Engineer: The target is mRNA interferase, with this sequence: MDVHCGEIKRGEIYWVDFGKTKGSEQGGKRPALVVQNNIGNKHSPTTIVVAITSKRKPNLPTHVILEKDALNGLSSDSLVTCEQIKTIDKARLLDKIGEISPKKQKEVNRAMQISLQTLLMEHSC

The starting nanobody, numbered sequentially along its chain, is: QVQLVETGGGLVQPGGSLRLSCTASGFTFSSNDMTWYRQAPGKQRELVAVIFSGGGLTNYTDSVRGRFTISRDNTKNMVYLQMNSLKPEDTAVYYCNVLGSDSWGQGTQVTVSS

A model of the two together, with the target as the first chain:
Amino acid sequence: MDVHCGEIKRGEIYWVDFGKTKGSEQGGKRPALVVQNNIGNKHSPTTIVVAITSKRKPNLPTHVILEKDALNGLSSDSLVTCEQIKTIDKARLLDKIGEISPKKQKEVNRAMQISLQTLLMEHSC
Amino acid sequence: QVQLVETGGGLVQPGGSLRLSCTASGFTFSSNDMTWYRQAPGKQRELVAVIFSGGGLTNYTDSVRGRFTISRDNTKNMVYLQMNSLKPEDTAVYYCNVLGSDSWGQGTQVTVSS
């Protein structure tokens, strides 16, 4: 897979080279979802992604199921792990895989809000 | 105002081929992802194929992978669906669309029958 050289947008799925990681972090080459806003995607040397895995994981409110389809281009039903948010250099982006639907984007938005505790009706922390 | 006109449908025998065409207007064609959907009688509309705006990436639902090819011509604002090795289960009204739009054309009927 070659380094991606084009414009990137929020909601797109790419192969990403996460490299070596520590502990429970998801490493190596894997699909990831771009979640940074498109002003940042246009102007910054970095973007923000969340990892996608086909591995079985506990059912958490920070996970979003992506059923394999023609739009997302995934090879199997997968899980967006919205607790694994990473800023990466765009040079780590490899081939584009596909995109998520507007419906799934809403689910991802909610899952990230849960992960980062940014809900308006927040209970004590 | 998104406008989409599908053509190229017809009656064909199993194993046959058809090429669908879609003329698009009312949006910046070259910067938008294009799709083909189909709807068989009594069923929900389903995504069949997508062609992304940058770099020519394409993808397909499993039931048509290897048989159908989506393509686009940005100079003519057209998207195509080449359908080979057609099966009776491919019988449907076929619609093109720009990804995310709720505006639909009339579609074009494809009937695969012996």
């Amino acid at each position: 897979m070659d380094v991606h050289c084009g414009e990137i947008k929020r909601g797109e799925i790419y192969w990403v080279d996460f490299g070596k990681t520590k502990g429970s972090e998801q490493g190596g080459k894997r699909p990831a979802l771009v979640v940074q806003n498109n002003i940042g995607n246009k102007h910054s040397p970095t973007t923000i992604v969340v990892a996608i895995t086909s591995k079985r994981k506990p059912n958490l409110p920070t996970h979003v199921i992506l059923e394999k389809d023609a739009l997302n281009g995934l090879s199997s039903d997968s899980l967006v792990t919205c607790e694994q948010i990473k800023t990466i250099d765009k040079a780590r982006l490899l081939d584009k895989i596909g995109e998520i639907s507007p419906k799934k984007q809403k689910e991802v938005n909610r899952a990230m809000q849960i992960s980062l505790q940014t809900l308006l009706m927040e209970h004590s922390c | 105002q998104v406008q989409l006109v599908e053509t190229g449908g017809g009656l064909v025998q199993p194993g046959g081929s058809l090429r669908l065409s879609c003329t698009a207007s009312g949006f910046t064609f070259s910067s938008n992802d294009m799709t083909w959907y189909r709807q068989a009688p009594g069923k929900q509309r389903e995504l069949v194929a997508v062609i992304f705006s940058g770099g020519g990436l394409t993808n397909y639902t499993d039931s048509v992978r290897g048989r159908f090819t989506i393509s686009r011509d940005n100079t003519k604002n057209m998207v195509y669906l080449q359908m080979n090795s057609l099966k009776p289960e491919d019988t449907a009204v076929y619609y093109c669309n720009v990804l995310g739009s709720d505006s639909w054309g009339q579609g074009t009927q494809v009937t695969v029958s012996s």

Analyst: All structures and binding effects here are computed estimates, and none has been tested by experiment.

Engineer: True or false: L99N, in the binder's CDR3, weakens binding.

Analyst: True, binding is predicted to be far weaker. The leucine rests against target L71, and with asparagine there is no reliable bound pose. The starting design may depend on that hydrophobic contact, and it remains the working design.

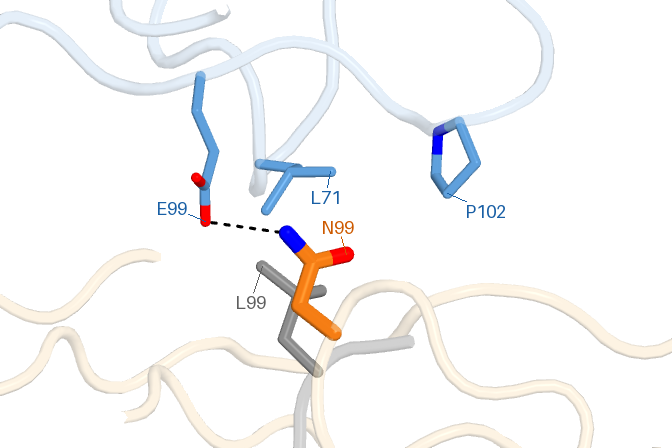
L99N is shown near target L71, E99 and P102, with the old side chain gray, the new one orange and target residues blue. Throughout, dashed lines are the polar contacts of just the one model drawn; the discussion ignores those that don't recur across predictions.

Engineer: Give a verdict on L99N combined with S53R and L57R in CDR2: tighter, looser or the same?

Analyst: Much tighter, by prediction, so this becomes the working design. Binder S53 has no steady partner, whereas R53 forms a salt bridge with target E12 and a hydrogen bond to the E7 backbone, despite lying near the positive K96. Binder R57 only grazes target K96 and I97, where leucine packed, and binder N99 leaves target L71 to brush K9, E12 and E99.

The pose shifts too. Binder D33 gains a salt bridge to target K96 and packs on E99, but also nears the negative E12. Binder F52 loses target L71 and E99, and binder D62 loses its salt bridge to target K68. Since L99N fails alone, one or both arginines probably create a setting that accommodates it.

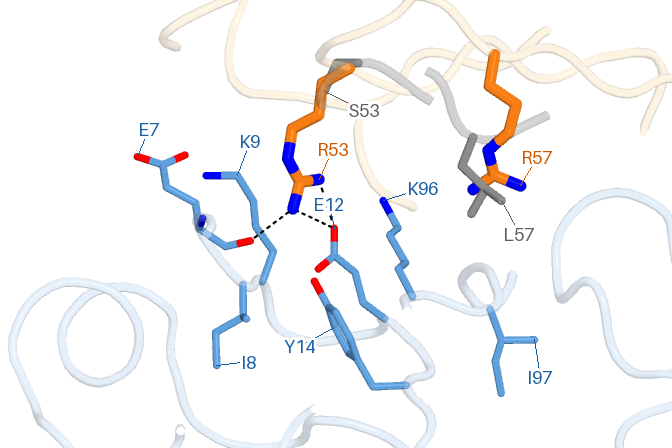
S53R and L57R are shown with target E7, E12, K96 and I97.

Engineer: Would S31D in CDR1, with G100V and D102G in CDR3, hurt binding?

Analyst: Yes, it's predicted to hurt. Binder position 31 goes from skimming target E7 and K9 to placing a negative charge near E7. Binder V100 loses glycine's faint contacts, and binder G102 gives up aspartate's salt bridge to target K106. Both charge changes look unfavorable, but their effects can't be separated.

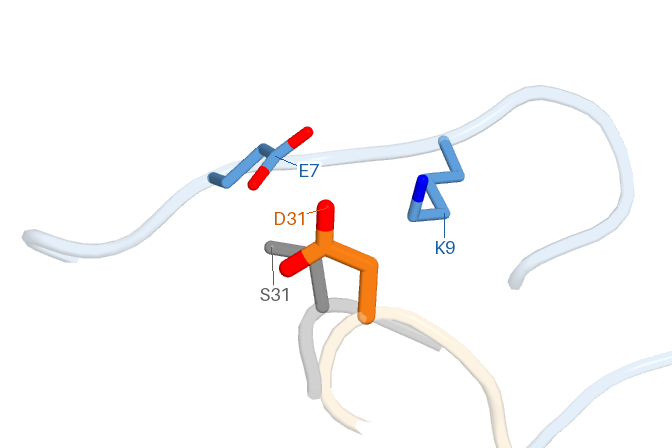
S31D is shown with target E7 and K9.

Engineer: How would you describe the impact of S31P and D33S, both in CDR1?

Analyst: Most likely positive, and both mutations join the working design. Binder D33 bridges to target K96 but sits close to two acids, E12 and E99. The neutral serine hydrogen-bonds to that E99 instead, plausibly relieving repulsion. Binder F52 trades target K96 for L71 and E99, and binder N99 now packs on L71 too. Binder P31 only brushes target K9, though it could stiffen the loop, so the credit stays with the pair.

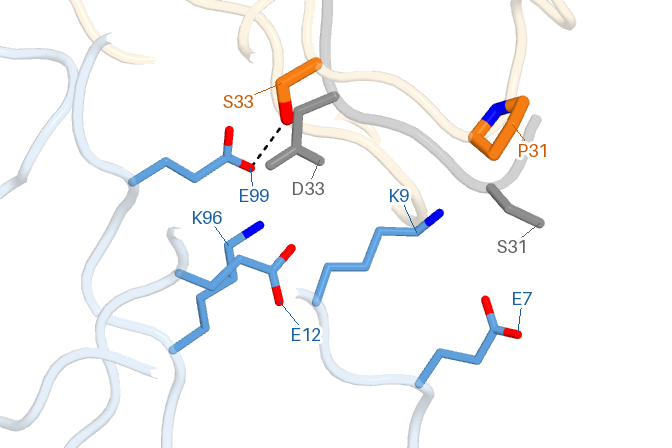
D33S and S31P are shown with target K9, E12, K96 and E99.

Engineer: My colleague thinks the CDR3 mutant S101F binds more poorly than the working design. Is that true?

Analyst: No, it's predicted to bind more strongly, and it is carried forward. Serine and phenylalanine both make only glancing contact with target P102, so the contacts don't explain the gain.

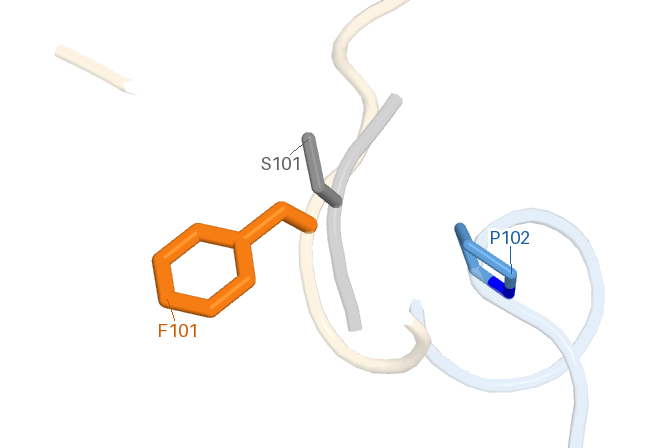
S101F is shown with target P102.

Engineer: True or false: F52N, in CDR2, makes this a weaker binder.

Analyst: True, far weaker in the predictions, so F52 stays. Its ring lies against target L71, G98 and E99, and the asparagine mutant has no dependable pose. A small polar amide probably can't replace that broad nonpolar surface.

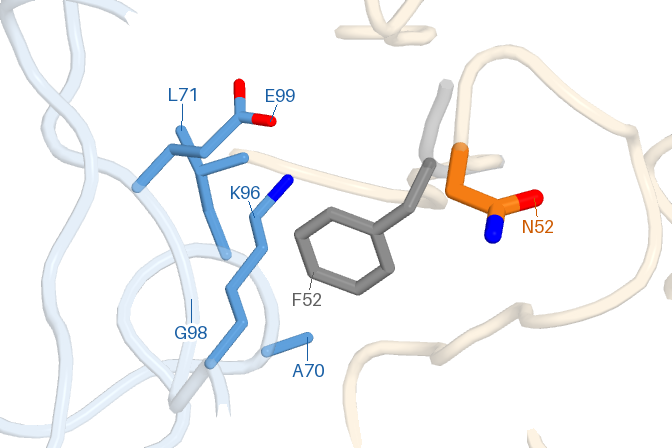
F52N is overlaid on the working design's pose, with target L71, G98 and E99.

Engineer: What's the verdict on R53Y in CDR2 with N99R in CDR3?

Analyst: Much looser, as modeled. Binder Y53 still contacts target E7 and K9, but loses arginine's salt bridge to E12. Binder N99 packs on target L71 and hydrogen-bonds to E99 and the I100 backbone. Arginine there keeps the backbone bond, adds one to target G11 and forms a salt bridge with E99, but leaves L71. Binder D102 also stops packing on target K106. The new contacts apparently don't make up for those lost.

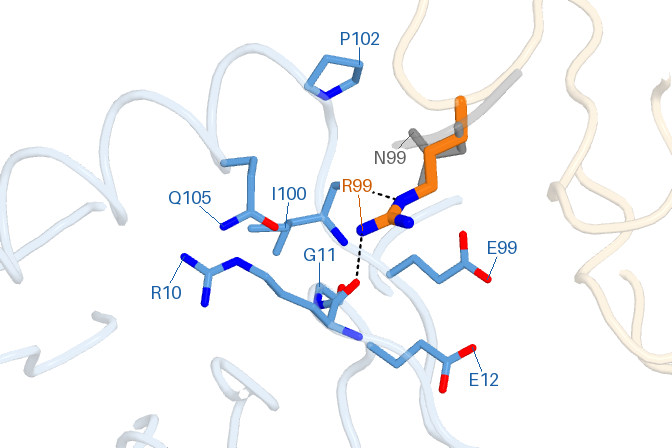
N99R is shown with target G11, E99 and I100.

Engineer: Would F52W hurt how the binder sticks?

Analyst: Yes, it's predicted to hurt badly. Tryptophan keeps phenylalanine's contacts with target L71, G98 and E99 and adds K96, so the contacts alone don't account for the loss. The larger ring may fit the space less well.

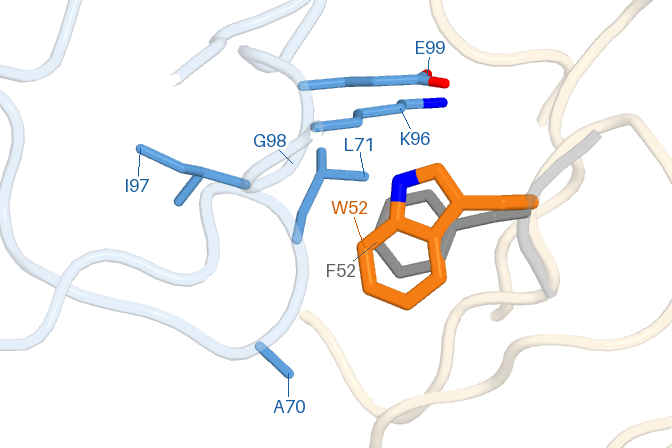
F52W is shown with target L71, K96, G98 and E99.

Engineer: What impact does P31E have, in CDR1?

Analyst: Negligible, most likely, and the working design keeps proline. Either residue just grazes target K9, and the glutamate forms no salt bridge with it. This position seems peripheral.

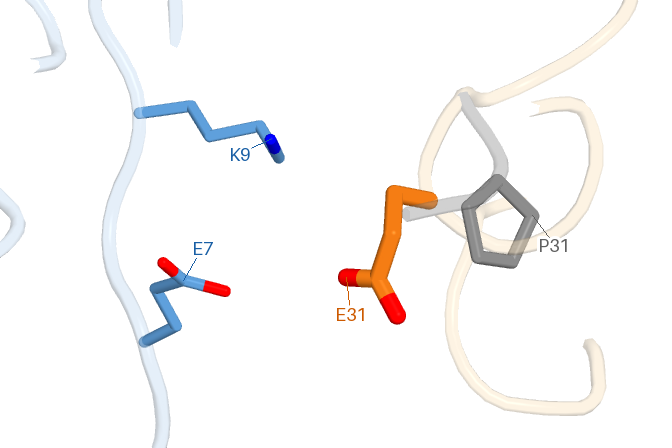
P31E is shown with target E7 and K9.

Engineer: Is my colleague right that S33Y, also in CDR1, binds more poorly?

Analyst: Yes, much more poorly, by prediction. Tyrosine swaps serine's hydrogen bond to target E99 for packing on L71. Binder N99 loses its own L71 contact and its hydrogen bonds to target E99 and I100. Binder V50 gains target A70 and binder R57 bonds to the target K96 backbone, but the bulky ring seems to displace more useful interactions.

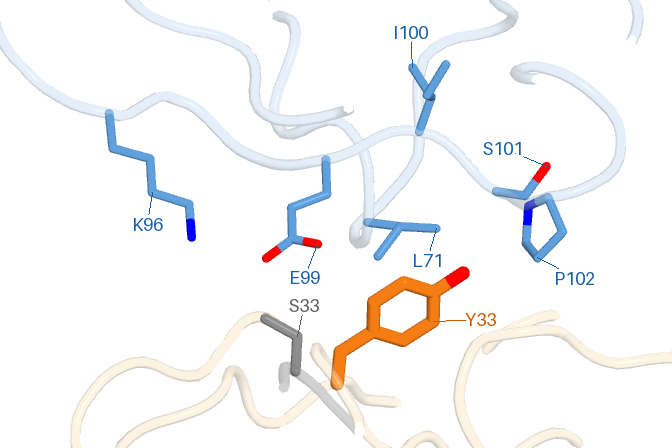
S33Y is shown with target L71, E99 and I100.

Engineer: True or false: S33A, with V50R and R57I in CDR2, weakens binding.

Analyst: True, the predicted loss is large, and no convincing pose emerges. Alanine lacks the hydroxyl that bonds to target E99, arginine puts a charge where valine meets target L71, and isoleucine can't supply the side-chain hydrogen bond that binder R57 can offer the target I97 backbone. Any of these could be responsible.

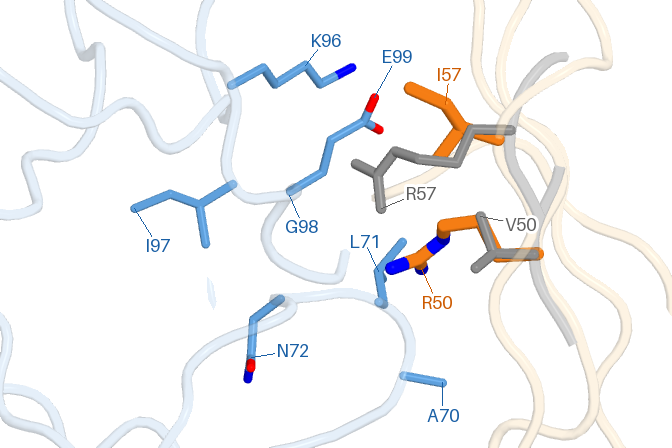
R57I and V50R are overlaid on the working design's pose, with target A70, L71 and I97.

Engineer: Tighter, looser or the same for V50L, R57Y and F101L?

Analyst: Far looser in the predictions, with no trustworthy pose. The mutant changes the valine against target L71, the arginine bonded to target I97 and the ring near target P102. Leucine at binder position 50 keeps the hydrophobic character but might crowd the site, though no mutation is isolated here.

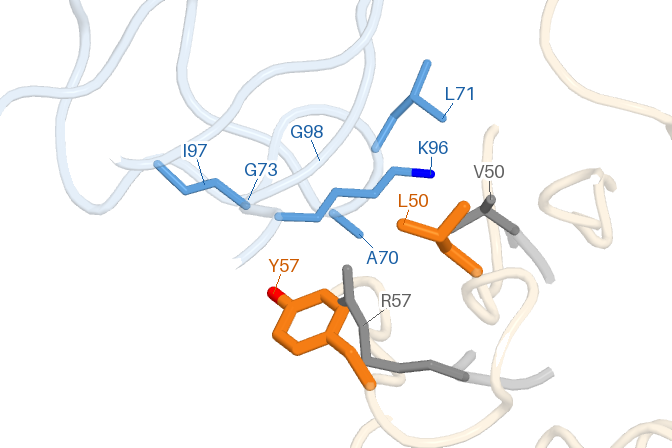
R57Y and V50L are shown with target A70, L71 and I97.

Engineer: Would S30V in CDR1, with N97R and N99P in CDR3, do any harm?

Analyst: Yes, a great deal is expected. Binder P99 still packs on target L71, but has no donor for asparagine's hydrogen bonds to target E99 and I100, a plausible cause. Binder V30 loses serine's light touch on target E7 and K9, while binder position 97 merely skims target P102 either way. Binder V50 picks up target A70, and binder D102 loses its packing on target K106.

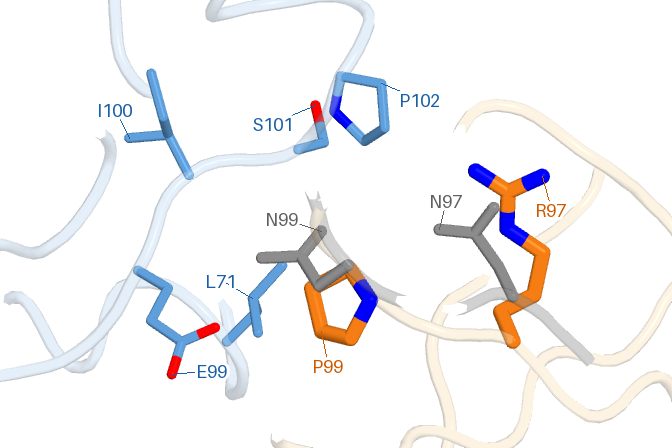
N99P and N97R are shown with target L71, E99, I100 and P102.

Engineer: How would you describe the effect of F52Q?

Analyst: Strongly negative, most likely. The ring's packing on target L71, G98 and E99 gives way to no reliable pose at all. Glutamine is longer than asparagine but fares similarly, suggesting that extra reach doesn't replace a flat hydrophobic face.

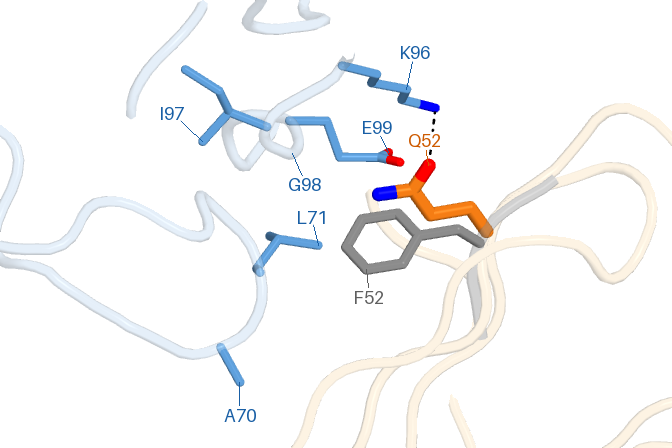
F52Q is shown with target L71, G98 and E99.

Engineer: My colleague expects poorer binding from F101I with D102N, in CDR3. Do you agree?

Analyst: Yes, it's predicted to be weaker. Binder I101 grazes target P102 as phenylalanine does. Binder N102 packs on target P102 and K106 but, being neutral, loses aspartate's salt bridge to the lysine. That suggests the charge matters, although losing the ring could contribute.

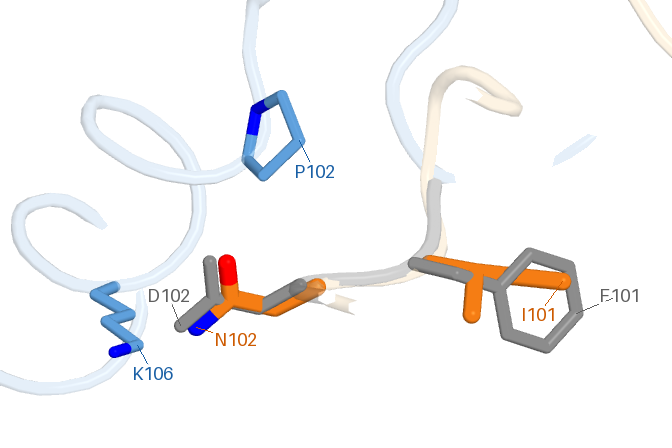
D102N and F101I are shown with target P102 and K106.

Engineer: True or false: combining S33A, F52W and R57A weakens binding.

Analyst: True, by a wide predicted margin, and the pose is uncertain. The alanines replace the residues that hydrogen-bond to target E99 and the I97 backbone. F52W is already very damaging alone, so this says little about either alanine.

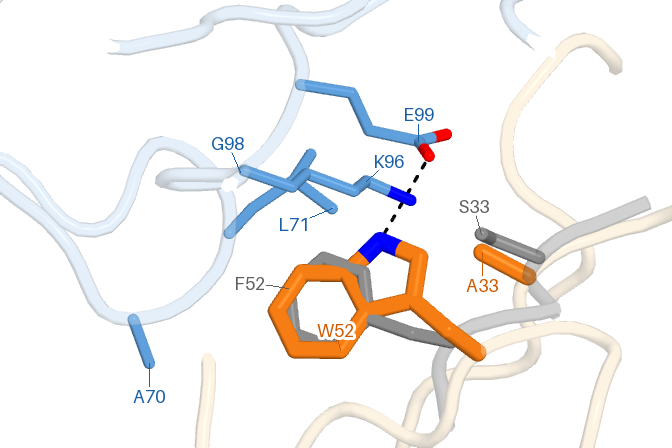
F52W and S33A are shown with target L71, G98 and E99.

Engineer: Your verdict on N99K, in CDR3?

Analyst: Looser, as modeled. Lysine keeps the packing on target L71 and forms a salt bridge with target E99, but loses asparagine's hydrogen bonds, including the one to the I100 backbone. Binder V50 gains target A70, while binder D102 loses its packing and salt bridge with target K106. A compact amide may seat this loop better than a long, charged side chain.

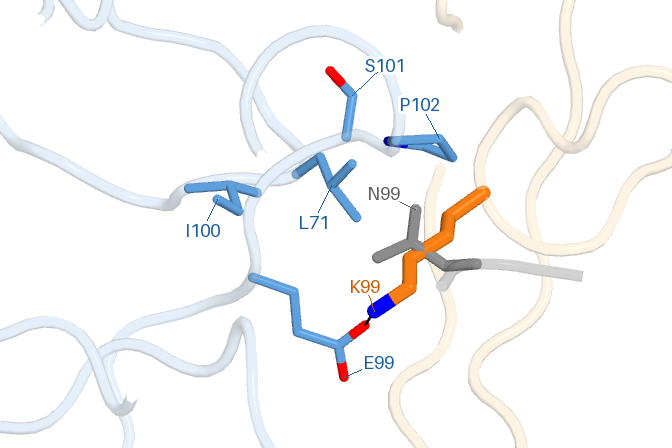
N99K is shown with target L71, E99 and I100.

Engineer: Would S33N with F52Y hurt?

Analyst: Yes, a severe loss is predicted, with no credible pose. Asparagine is larger than the serine that bonds to target E99, and tyrosine adds a hydroxyl to the ring beside target L71 and G98. Both changes are modest, hinting at a snug fit, but either could be the cause.

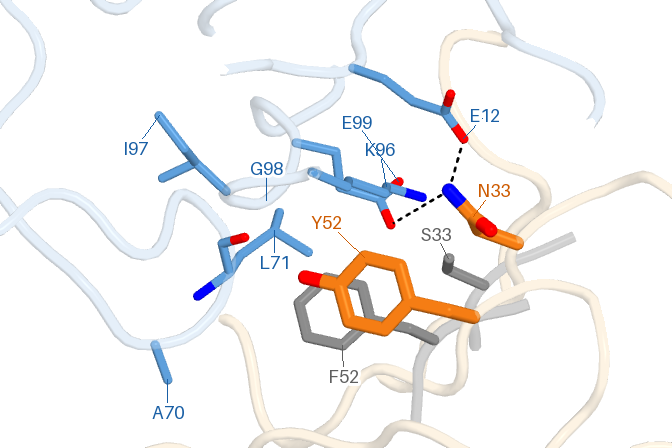
F52Y and S33N are shown with target L71, G98 and E99.

Engineer: Is my colleague correct that R53S, in CDR2, binds more poorly than the working design?

Analyst: Yes, the predictions agree. Serine makes no steady contact, giving up the salt bridge to target E12, the hydrogen bond to the E7 backbone and the packing on K9. This isolates the arginine's contribution, which appears to outweigh any repulsion from target K9 and K96.

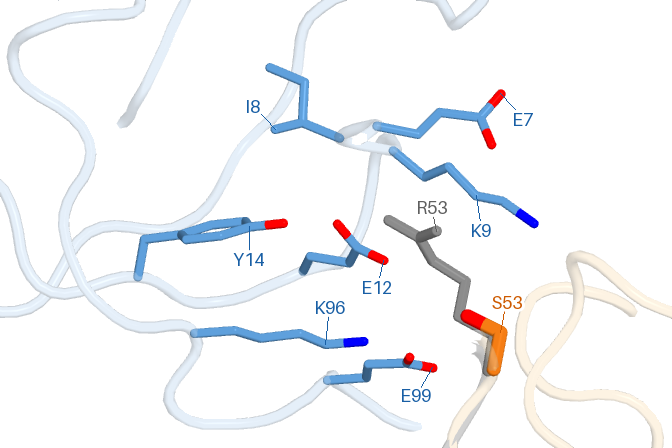
R53S is shown with target E7, K9, E12 and K96.

Engineer: Which design is best overall?

Analyst: The one carrying S31P, D33S, S53R, L57R, L99N and S101F. It has a confidently modeled interface and is predicted to bind far better than the start. Its sequence is: QVQLVETGGGLVQPGGSLRLSCTASGFTFSPNSMTWYRQAPGKQRELVAVIFRGGGRTNYTDSVRGRFTISRDNTKNMVYLQMNSLKPEDTAVYYCNVNGFDSWGQGTQVTVSS

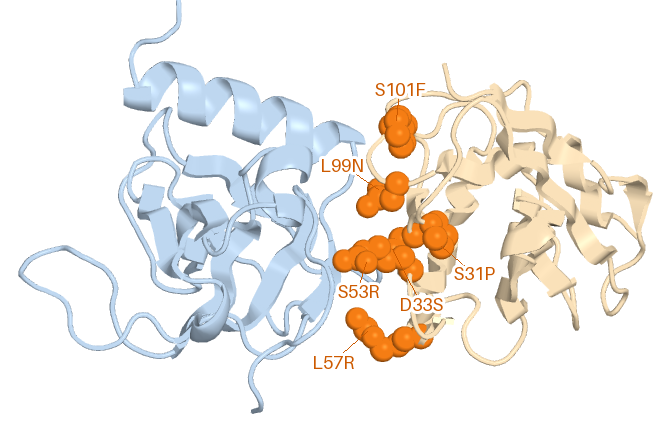
The final complex is shown with the target pale blue, the binder pale orange and side chains that differ from the start as orange spheres.

Engineer: What does this target want from a binder?

Analyst: The predictions favor nonpolar packing around target L71, supplied by binder L47, V50 and F52, with binder N59 bonding to the neighboring A70 backbone. At binder position 52, phenylalanine beats both the amides and tryptophan. Beside target E99, they favor compact, neutral hydrogen bonders: binder S33 and, in this pose, N99.

Complementary charges appear useful farther out, with binder R53 meeting target E12 and binder D102 meeting target K106. Binder R57 bonds to the target I97 backbone, though its contribution is never isolated. Binder F101 helps for unclear reasons, and position 31 tolerates proline or glutamate.

The predictions disfavor bulk at binder position 33, long basic side chains at 99 and losing the charge at 53 or, less certainly, 102. Near target E99, a new salt bridge seems a poor trade when it disturbs the surrounding hydrogen bonds and packing.